Engineer: The target is a HipA N-terminal subdomain 1 domain-containing protein from Methylobacterium.

Target sequence: MPEGFLMPFELVQSPDGYVALLDGAQAAEVVYDPQFRAWTITADRDRFAAPVNLPGVFRGLFTHEVKTLGDVFRFFGVPLPGSAEVERSLIDIAHHRGTTILDRLERDAA

Starting minibinder: SREKYAGMPAEDALALLESEMATYEAERAELKERGDDNDRLNEVYDEIMERREVYREVKRKAAQ

Computed backbone of the complex, before any changes:
Amino acid sequence: MPEGFLMPFELVQSPDGYVALLDGAQAAEVVYDPQFRAWTITADRDRFAAPVNLPGVFRGLFTHEVKTLGDVFRFFGVPLPGSAEVERSLIDIAHHRGTTILDRLERDAA
Amino acid sequence: SREKYAGMPAEDALALLESEMATYEAERAELKERGDDNDRLNEVYDEIMERREVYREVKRKAAQ
């Protein structure tokens, strides 16, 4: 088994959402789109030049779309934090992006 | 490209974008069901995401 399969992804909060780290380096960006009510996961094209180079969770696709923040954590195999921590993260993201998205983020977190 | 939407009224741009996204989303669904052309699926996703970005911009400007 390659060590990359055994090494967990980390999800780190960013101003606009999350960054997924693999081996301590950016593997994907995660951004919420309130108009389309979806979290978009975009693999780093500079790091993974072609679909064959993508880690297995991406299944050969650079872009993935999921409905909830819980789905983002499940996508990367990362345990979802407790509800209070999730709420604080969503508040911080909403403050960076503008207060108008907070209600949308809270509605779509679960 | 973005410039074709900038040259029309916001409601017309949104309607065109919705129509184009619906077409690509249908293609995406078919490609996912077949599972035989990930290269095209990646391209279709790019077309959808580009249009979502423009959609957000048109919506934001129309609300100003």

Analyst: Every structure and binding effect here is a computer prediction, not a measurement.

Engineer: Binder Y45 rests on target T63, while binder R52 lies against target F36 and forms a salt bridge with E65. With Y45F+R52M, is predicted binding tightened or loosened?

Analyst: Greatly loosened, by the look of it. No reliable bound structure emerges. The pair strips away a hydroxyl and a positive charge, perhaps leaving this partly polar surface short of partners.

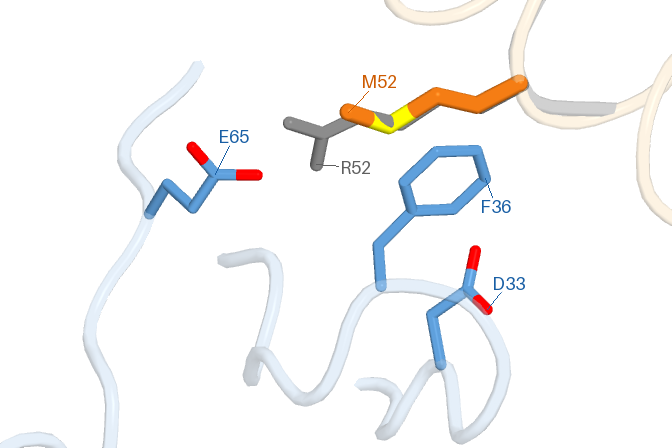
R52M overlaid on the earlier pose near target D33, F36 and E65, with the old side chain gray, the new orange and target residues blue. In every panel, a dashed line is a polar contact in that particular model; the text follows the consensus of the predictions, so the two can differ.

Engineer: Binder R56 pairs with target D33, as R52 does with E65. Is R52Q+R56M a predicted gain-of-affinity change?

Analyst: No, predicted affinity drops sharply, and the binder's placement is uncertain. Neutralizing both arginines may leave those two target acids uncompensated.

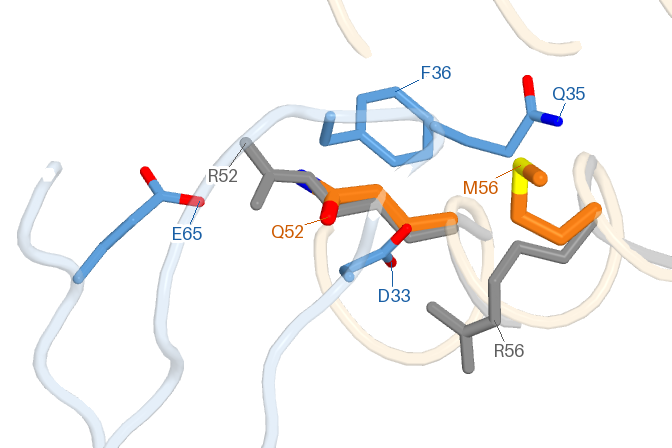
R52Q+R56M overlaid on the earlier pose near target D33, F36 and E65.

Engineer: At those same salt-bridging positions, can R52P+R56Y out-bind the working design in the model?

Analyst: No, it falls far short, without a dependable pose. Both charges go again, and proline, lacking a backbone amide hydrogen, probably disrupts the binder's third helix.

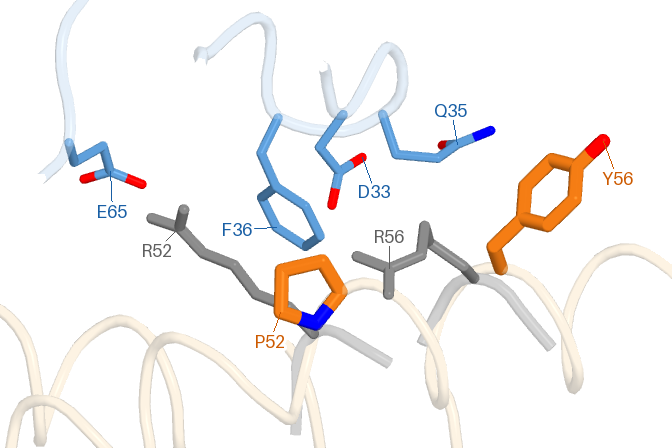
R52P+R56Y overlaid on the earlier pose near target D33, F36 and E65.

Engineer: Binder D46 pairs with target R45, and binder M49 sits on target T40 and T63. True or false: D46N+M49L weakens predicted binding.

Analyst: True, it becomes much weaker, with no settled complex. Asparagine keeps aspartate's shape but loses its charge, a plausible cost beside arginine, though leucine's share is unknown.

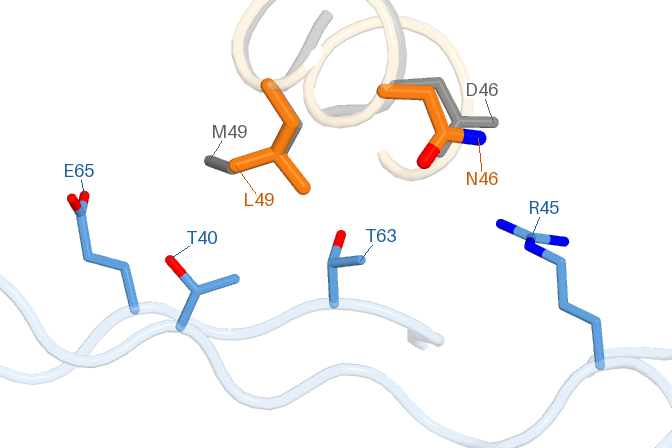
D46N+M49L beside target T40, R45 and T63.

Engineer: Binder N38 hydrogen-bonds to the backbone of target R59 and leans on L61, while binder K59 grazes target Q35. Does N38S+K59D tighten or loosen modelled binding?

Analyst: It appears to loosen it, and the pose is unresolved. Serine may be too short to reach that target loop, though the charge reversal could also matter.

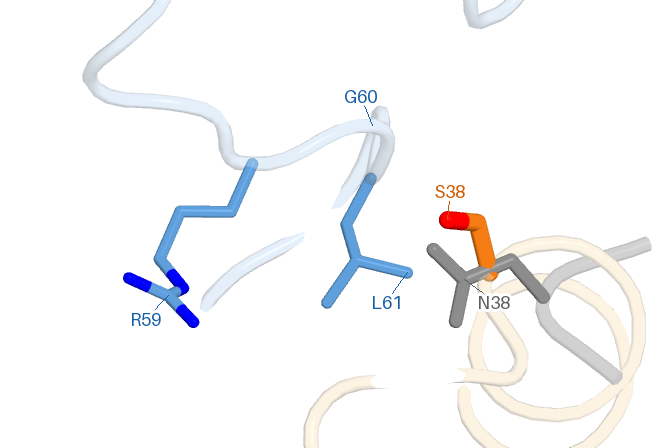
N38S beside target R59, G60 and L61.

Engineer: Binder Y45 and M49 both contact target T63, and M49 also reaches T40. Should we expect Y45L+M49H to gain affinity?

Analyst: No, expected affinity falls, and no trustworthy pose appears. Losing an aromatic ring while putting a polar one next door may spoil the fit over the threonines.

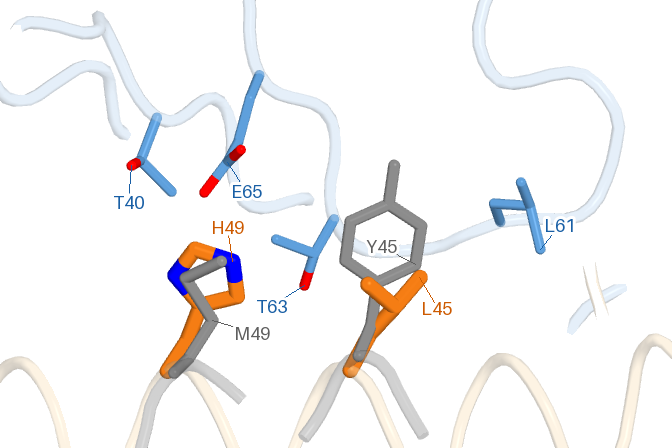
Y45L+M49H beside target T40 and T63.

Engineer: Y45H+R56M changes the binder's contacts with target T63 and D33. Is it predicted to out-bind the working design?

Analyst: No, it falls short, its position unclear. Histidine has less reach than tyrosine and methionine cannot form a salt bridge, so either could be responsible.

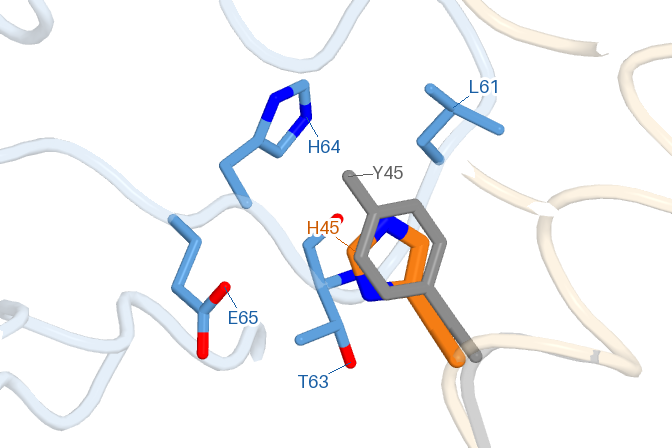
Y45H beside target L61, T63 and E65.

Engineer: Binder D46 pairs with target R45, and binder Y55 lies against target F36. True or false: D46F+Y55P makes a weaker binder in the model.

Analyst: True, far weaker, with no credible docking. A charge pair disappears, and proline likely distorts the helix.

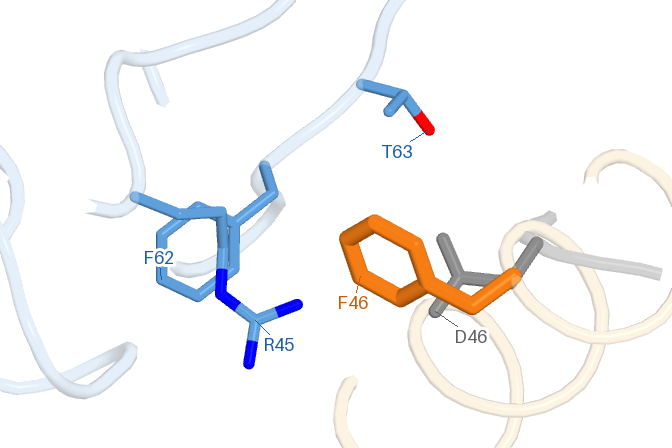
D46F beside target R45, F62 and T63.

Engineer: Binder N38 holds target R59's backbone and L61, while binder R52 contacts target F36 and E65. With N38K+R52H, is predicted binding tightened or loosened?

Analyst: Greatly tightened, by the look of it, and this becomes the working design. K38 keeps both loop contacts. H52 gives up the salt bridge but hydrogen-bonds to target D33 and nestles against D33, Q35 and F36. Binder Y45 now touches and hydrogen-bonds to target E65, and binder I48 meets F36. The compact ring may allow a closer fit, although neither mutation is isolated.

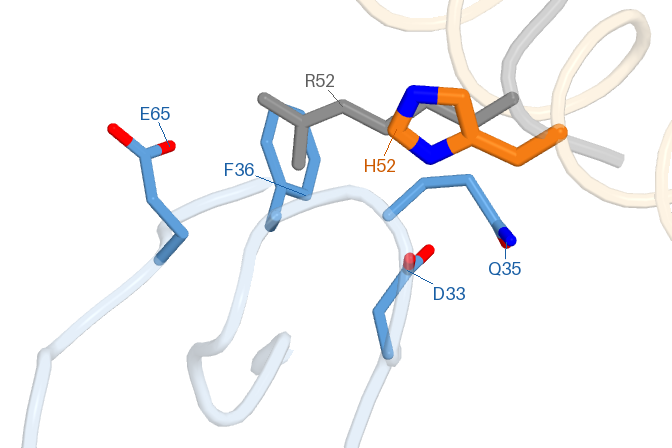
R52H beside target D33, Q35, F36 and E65.

Engineer: Binder D39 brushes target P51, and binder M49 now covers target F36, T40 and T63. Does D39L+M49P bring a predicted gain in affinity?

Analyst: No, a large loss, with no convincing complex. Proline in the middle of the main binding helix is the likelier cause.

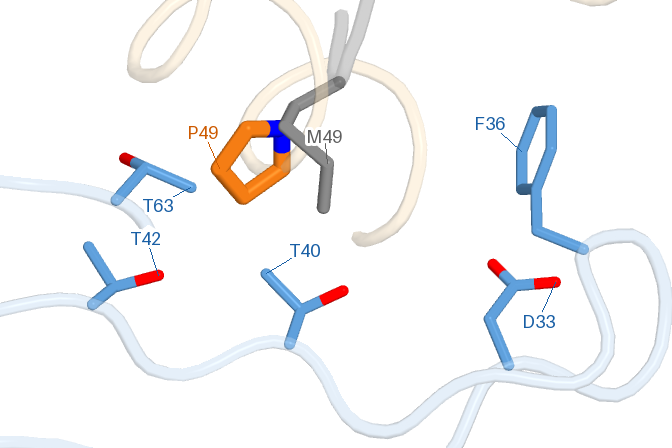
M49P beside target F36, T40 and T63.

Engineer: Binder E25 skims target F36, and binder Y55 now rests on target Q35. Can E25L+Y55L beat the working design's modelled binding?

Analyst: No, it falls far short. L25 settles against F36, but L55 hardly reaches Q35. Binder R56 loses its salt bridge to target D33 and hydrogen bond to Q35, and sits near the like-charged target R97. One added hydrophobic contact apparently cannot repay those losses.

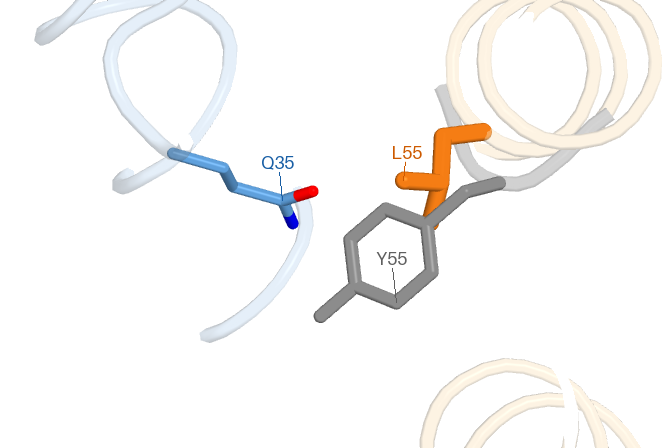
Y55L beside target Q35, with the old binder overlaid on the new pose.

Engineer: Binder Y45 spans target F36, T63 and E65, while binder H52 engages target D33, Q35 and F36. True or false: Y45Q+H52S weakens expected binding.

Analyst: True, severely, and the pose becomes uncertain. Both replacements can hydrogen-bond, but probably lack the surface the rings offer F36.

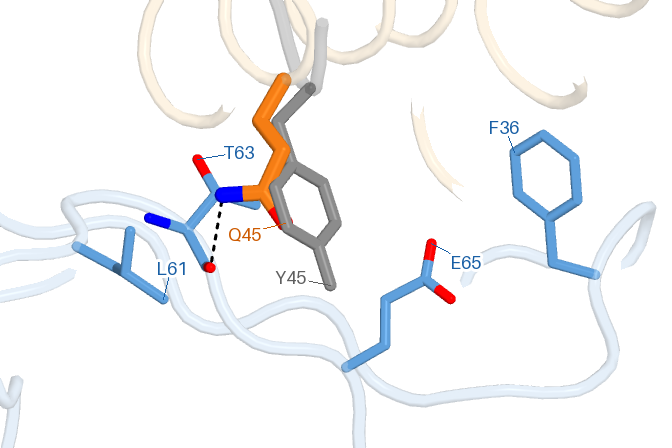
Y45Q beside target F36, T63 and E65.

Engineer: Binder N42 hydrogen-bonds to the backbone of target G60 and F62 and touches L61, and binder Y45 hydrogen-bonds to target E65. Does N42E+Y45L tighten or loosen predicted binding?

Analyst: It seems to loosen it greatly, leaving no reliable pose. Asparagine's amide both donates and accepts hydrogen bonds, whereas charged glutamate only accepts, and leucine's side chain does neither. Both sites may suffer.

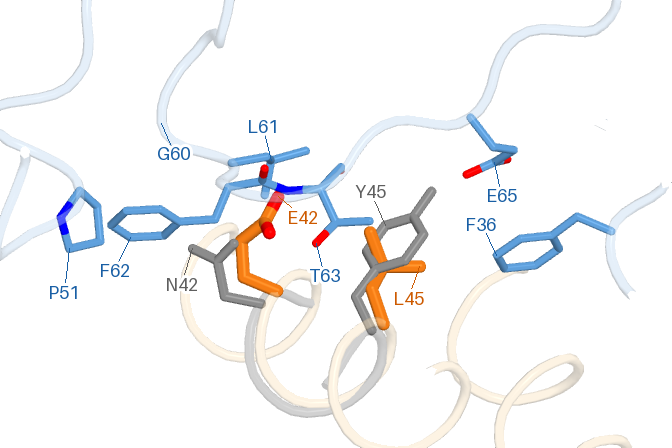
N42E+Y45L overlaid on the earlier pose near target G60, F62 and E65.

Engineer: Binder H52 hydrogen-bonds to target D33, and both it and Y55 touch target Q35. Is H52R+Y55L a gain-of-affinity change in the model?

Analyst: No, modelled affinity drops steeply. R52 contacts target F36 and regains the E65 salt bridge, but L55 only grazes Q35. Binder I48 and M49 leave F36, and binder R56 loses its hydrogen bond to Q35. Close fit may matter more than that bridge, though Y55L clouds the comparison.

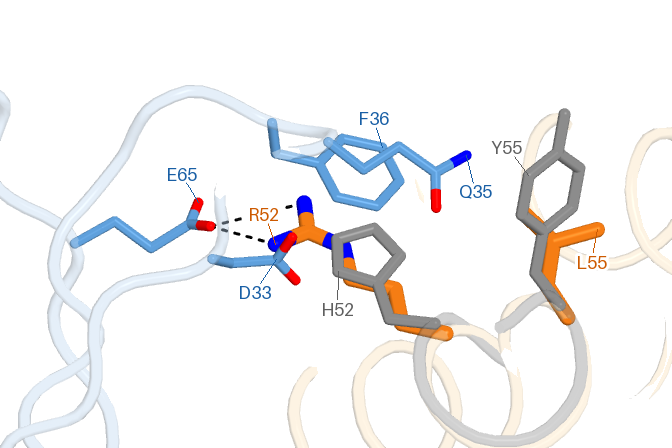
H52R+Y55L beside target D33, Q35, F36 and E65.

Engineer: Binder E25 lightly touches target F36, and binder N42 grips the backbone of target G60 and F62. Is E25I+N42Y expected to out-bind the working design?

Analyst: No, it trails far behind, with no clear placement. Tyrosine is probably too bulky to reproduce asparagine's close backbone bonds.

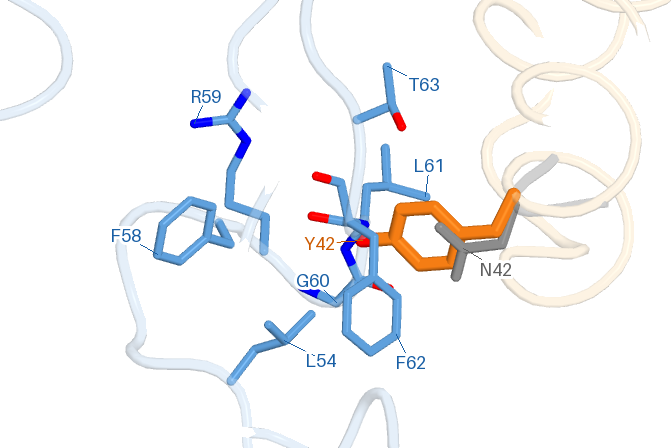
N42Y overlaid on the earlier pose near target G60, L61 and F62.

Engineer: Binder D39 brushes target P51, and binder M49 covers target F36, T40 and T63. True or false: D39A+M49L weakens predicted binding.

Analyst: False, it becomes stronger, and both mutations join the working design. A39 has no lasting target contact, while L49 keeps all three partners. Alanine favors helices and leucine is less flexible than methionine, so either might help. The earlier loss with M49L may therefore reflect D46N or the different background.

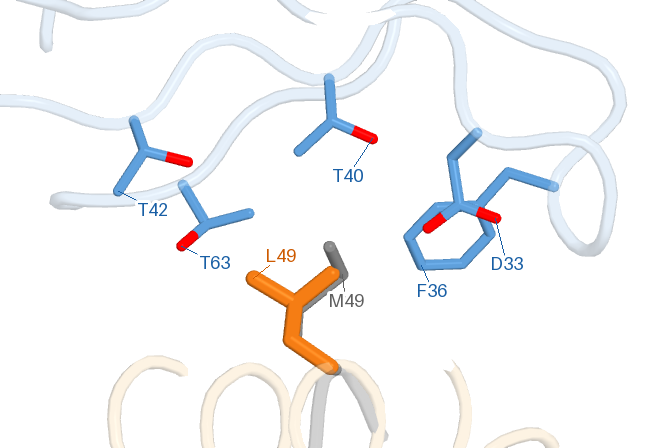
M49L beside target F36, T40 and T63.

Engineer: Binder E25 sits at the edge of target F36, and binder Y45 spans target F36, T63 and E65. With E25R+Y45L, is modelled binding tightened or loosened?

Analyst: Much loosened, it seems, with no dependable structure. Every candidate replacing Y45 loses ground, suggesting its ring and hydroxyl matter, though each carries a second mutation.

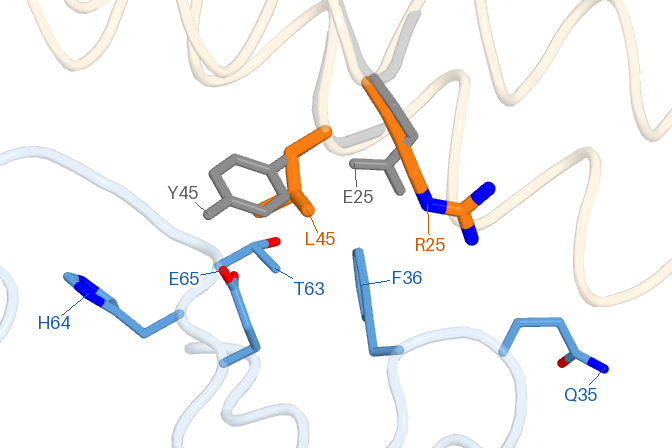
E25R+Y45L overlaid on the earlier pose near target F36, T63 and E65.

Engineer: Binder R28 forms a salt bridge with target E65, and binder E25 skims target F36. Is E25R+R28N predicted to gain affinity?

Analyst: No, it is predicted to lose a great deal, and the pose is unsettled. Asparagine is short and neutral, and a positive charge at binder position 25 apparently cannot stand in.

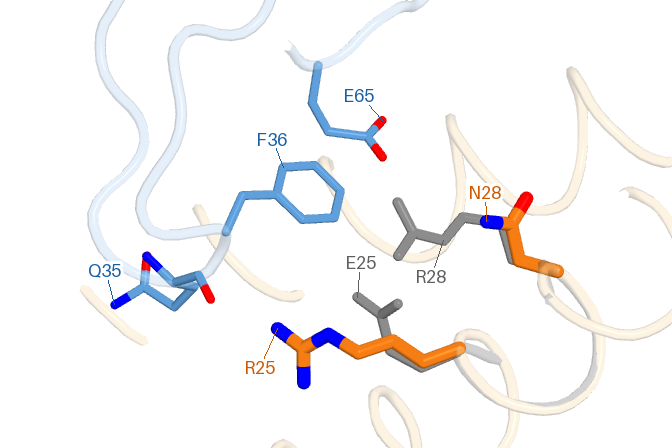
E25R+R28N overlaid on the earlier pose near target F36 and E65.

Engineer: Binder R28 pairs with target E65, while binder K59 now has no persistent target contact. Can R28K+K59L out-bind the working design in the model?

Analyst: Yes, it can, and it becomes the working design. K28 keeps the salt bridge, and L59 stays clear of the target. Binder H52 loses its packing against target D33, as do binder Y55 and R56 against target Q35. These contacts do not explain the gain.

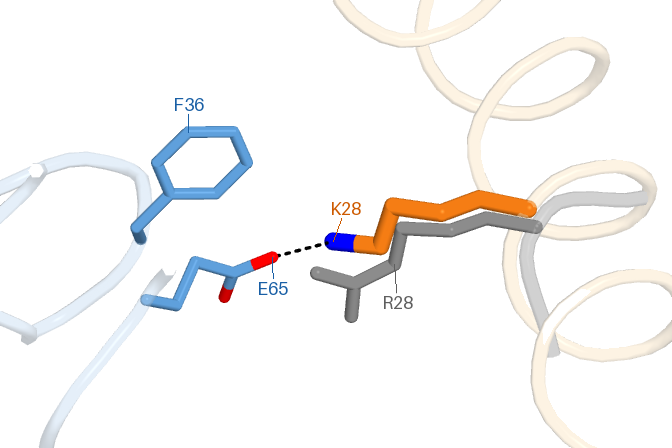
R28K beside target F36 and E65.

Engineer: Which design is best overall?

Analyst: That last one, carrying R28K+N38K+D39A+M49L+R52H+K59L. It has a confidently modelled interface and is predicted to bind far better than the start.

Final sequence: SREKYAGMPAEDALALLESEMATYEAEKAELKERGDDKARLNEVYDEILERHEVYREVLRKAAQ

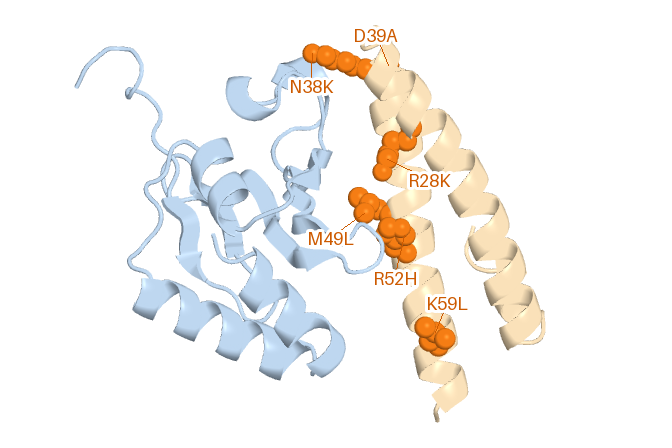
The final complex, with the target pale blue, the binder pale orange and mutated side chains as orange spheres.

Engineer: What does this target want from a binder?

Analyst: The predictions favor surrounding target F36 with binder Y45, hydrophobic I48 and L49, and a compact polar ring at H52. Hydrogen bonds accompany that packing: binder Y45 to target E65, H52 to D33, and R56 to Q35. Binder K38, L41 and N42 cover target L61, with K38 and the small amide of N42 bonding to the loop's backbone. Complementary charges complete the interface, with binder K28 and K32 at target E65 and binder D46 at target R45.

They disfavor prolines in the binding helix, neutralizing binder positions 28, 46 or 56, and replacing N42, Y45 or Y55. Because all mutations come in pairs, each single-position preference remains an inference.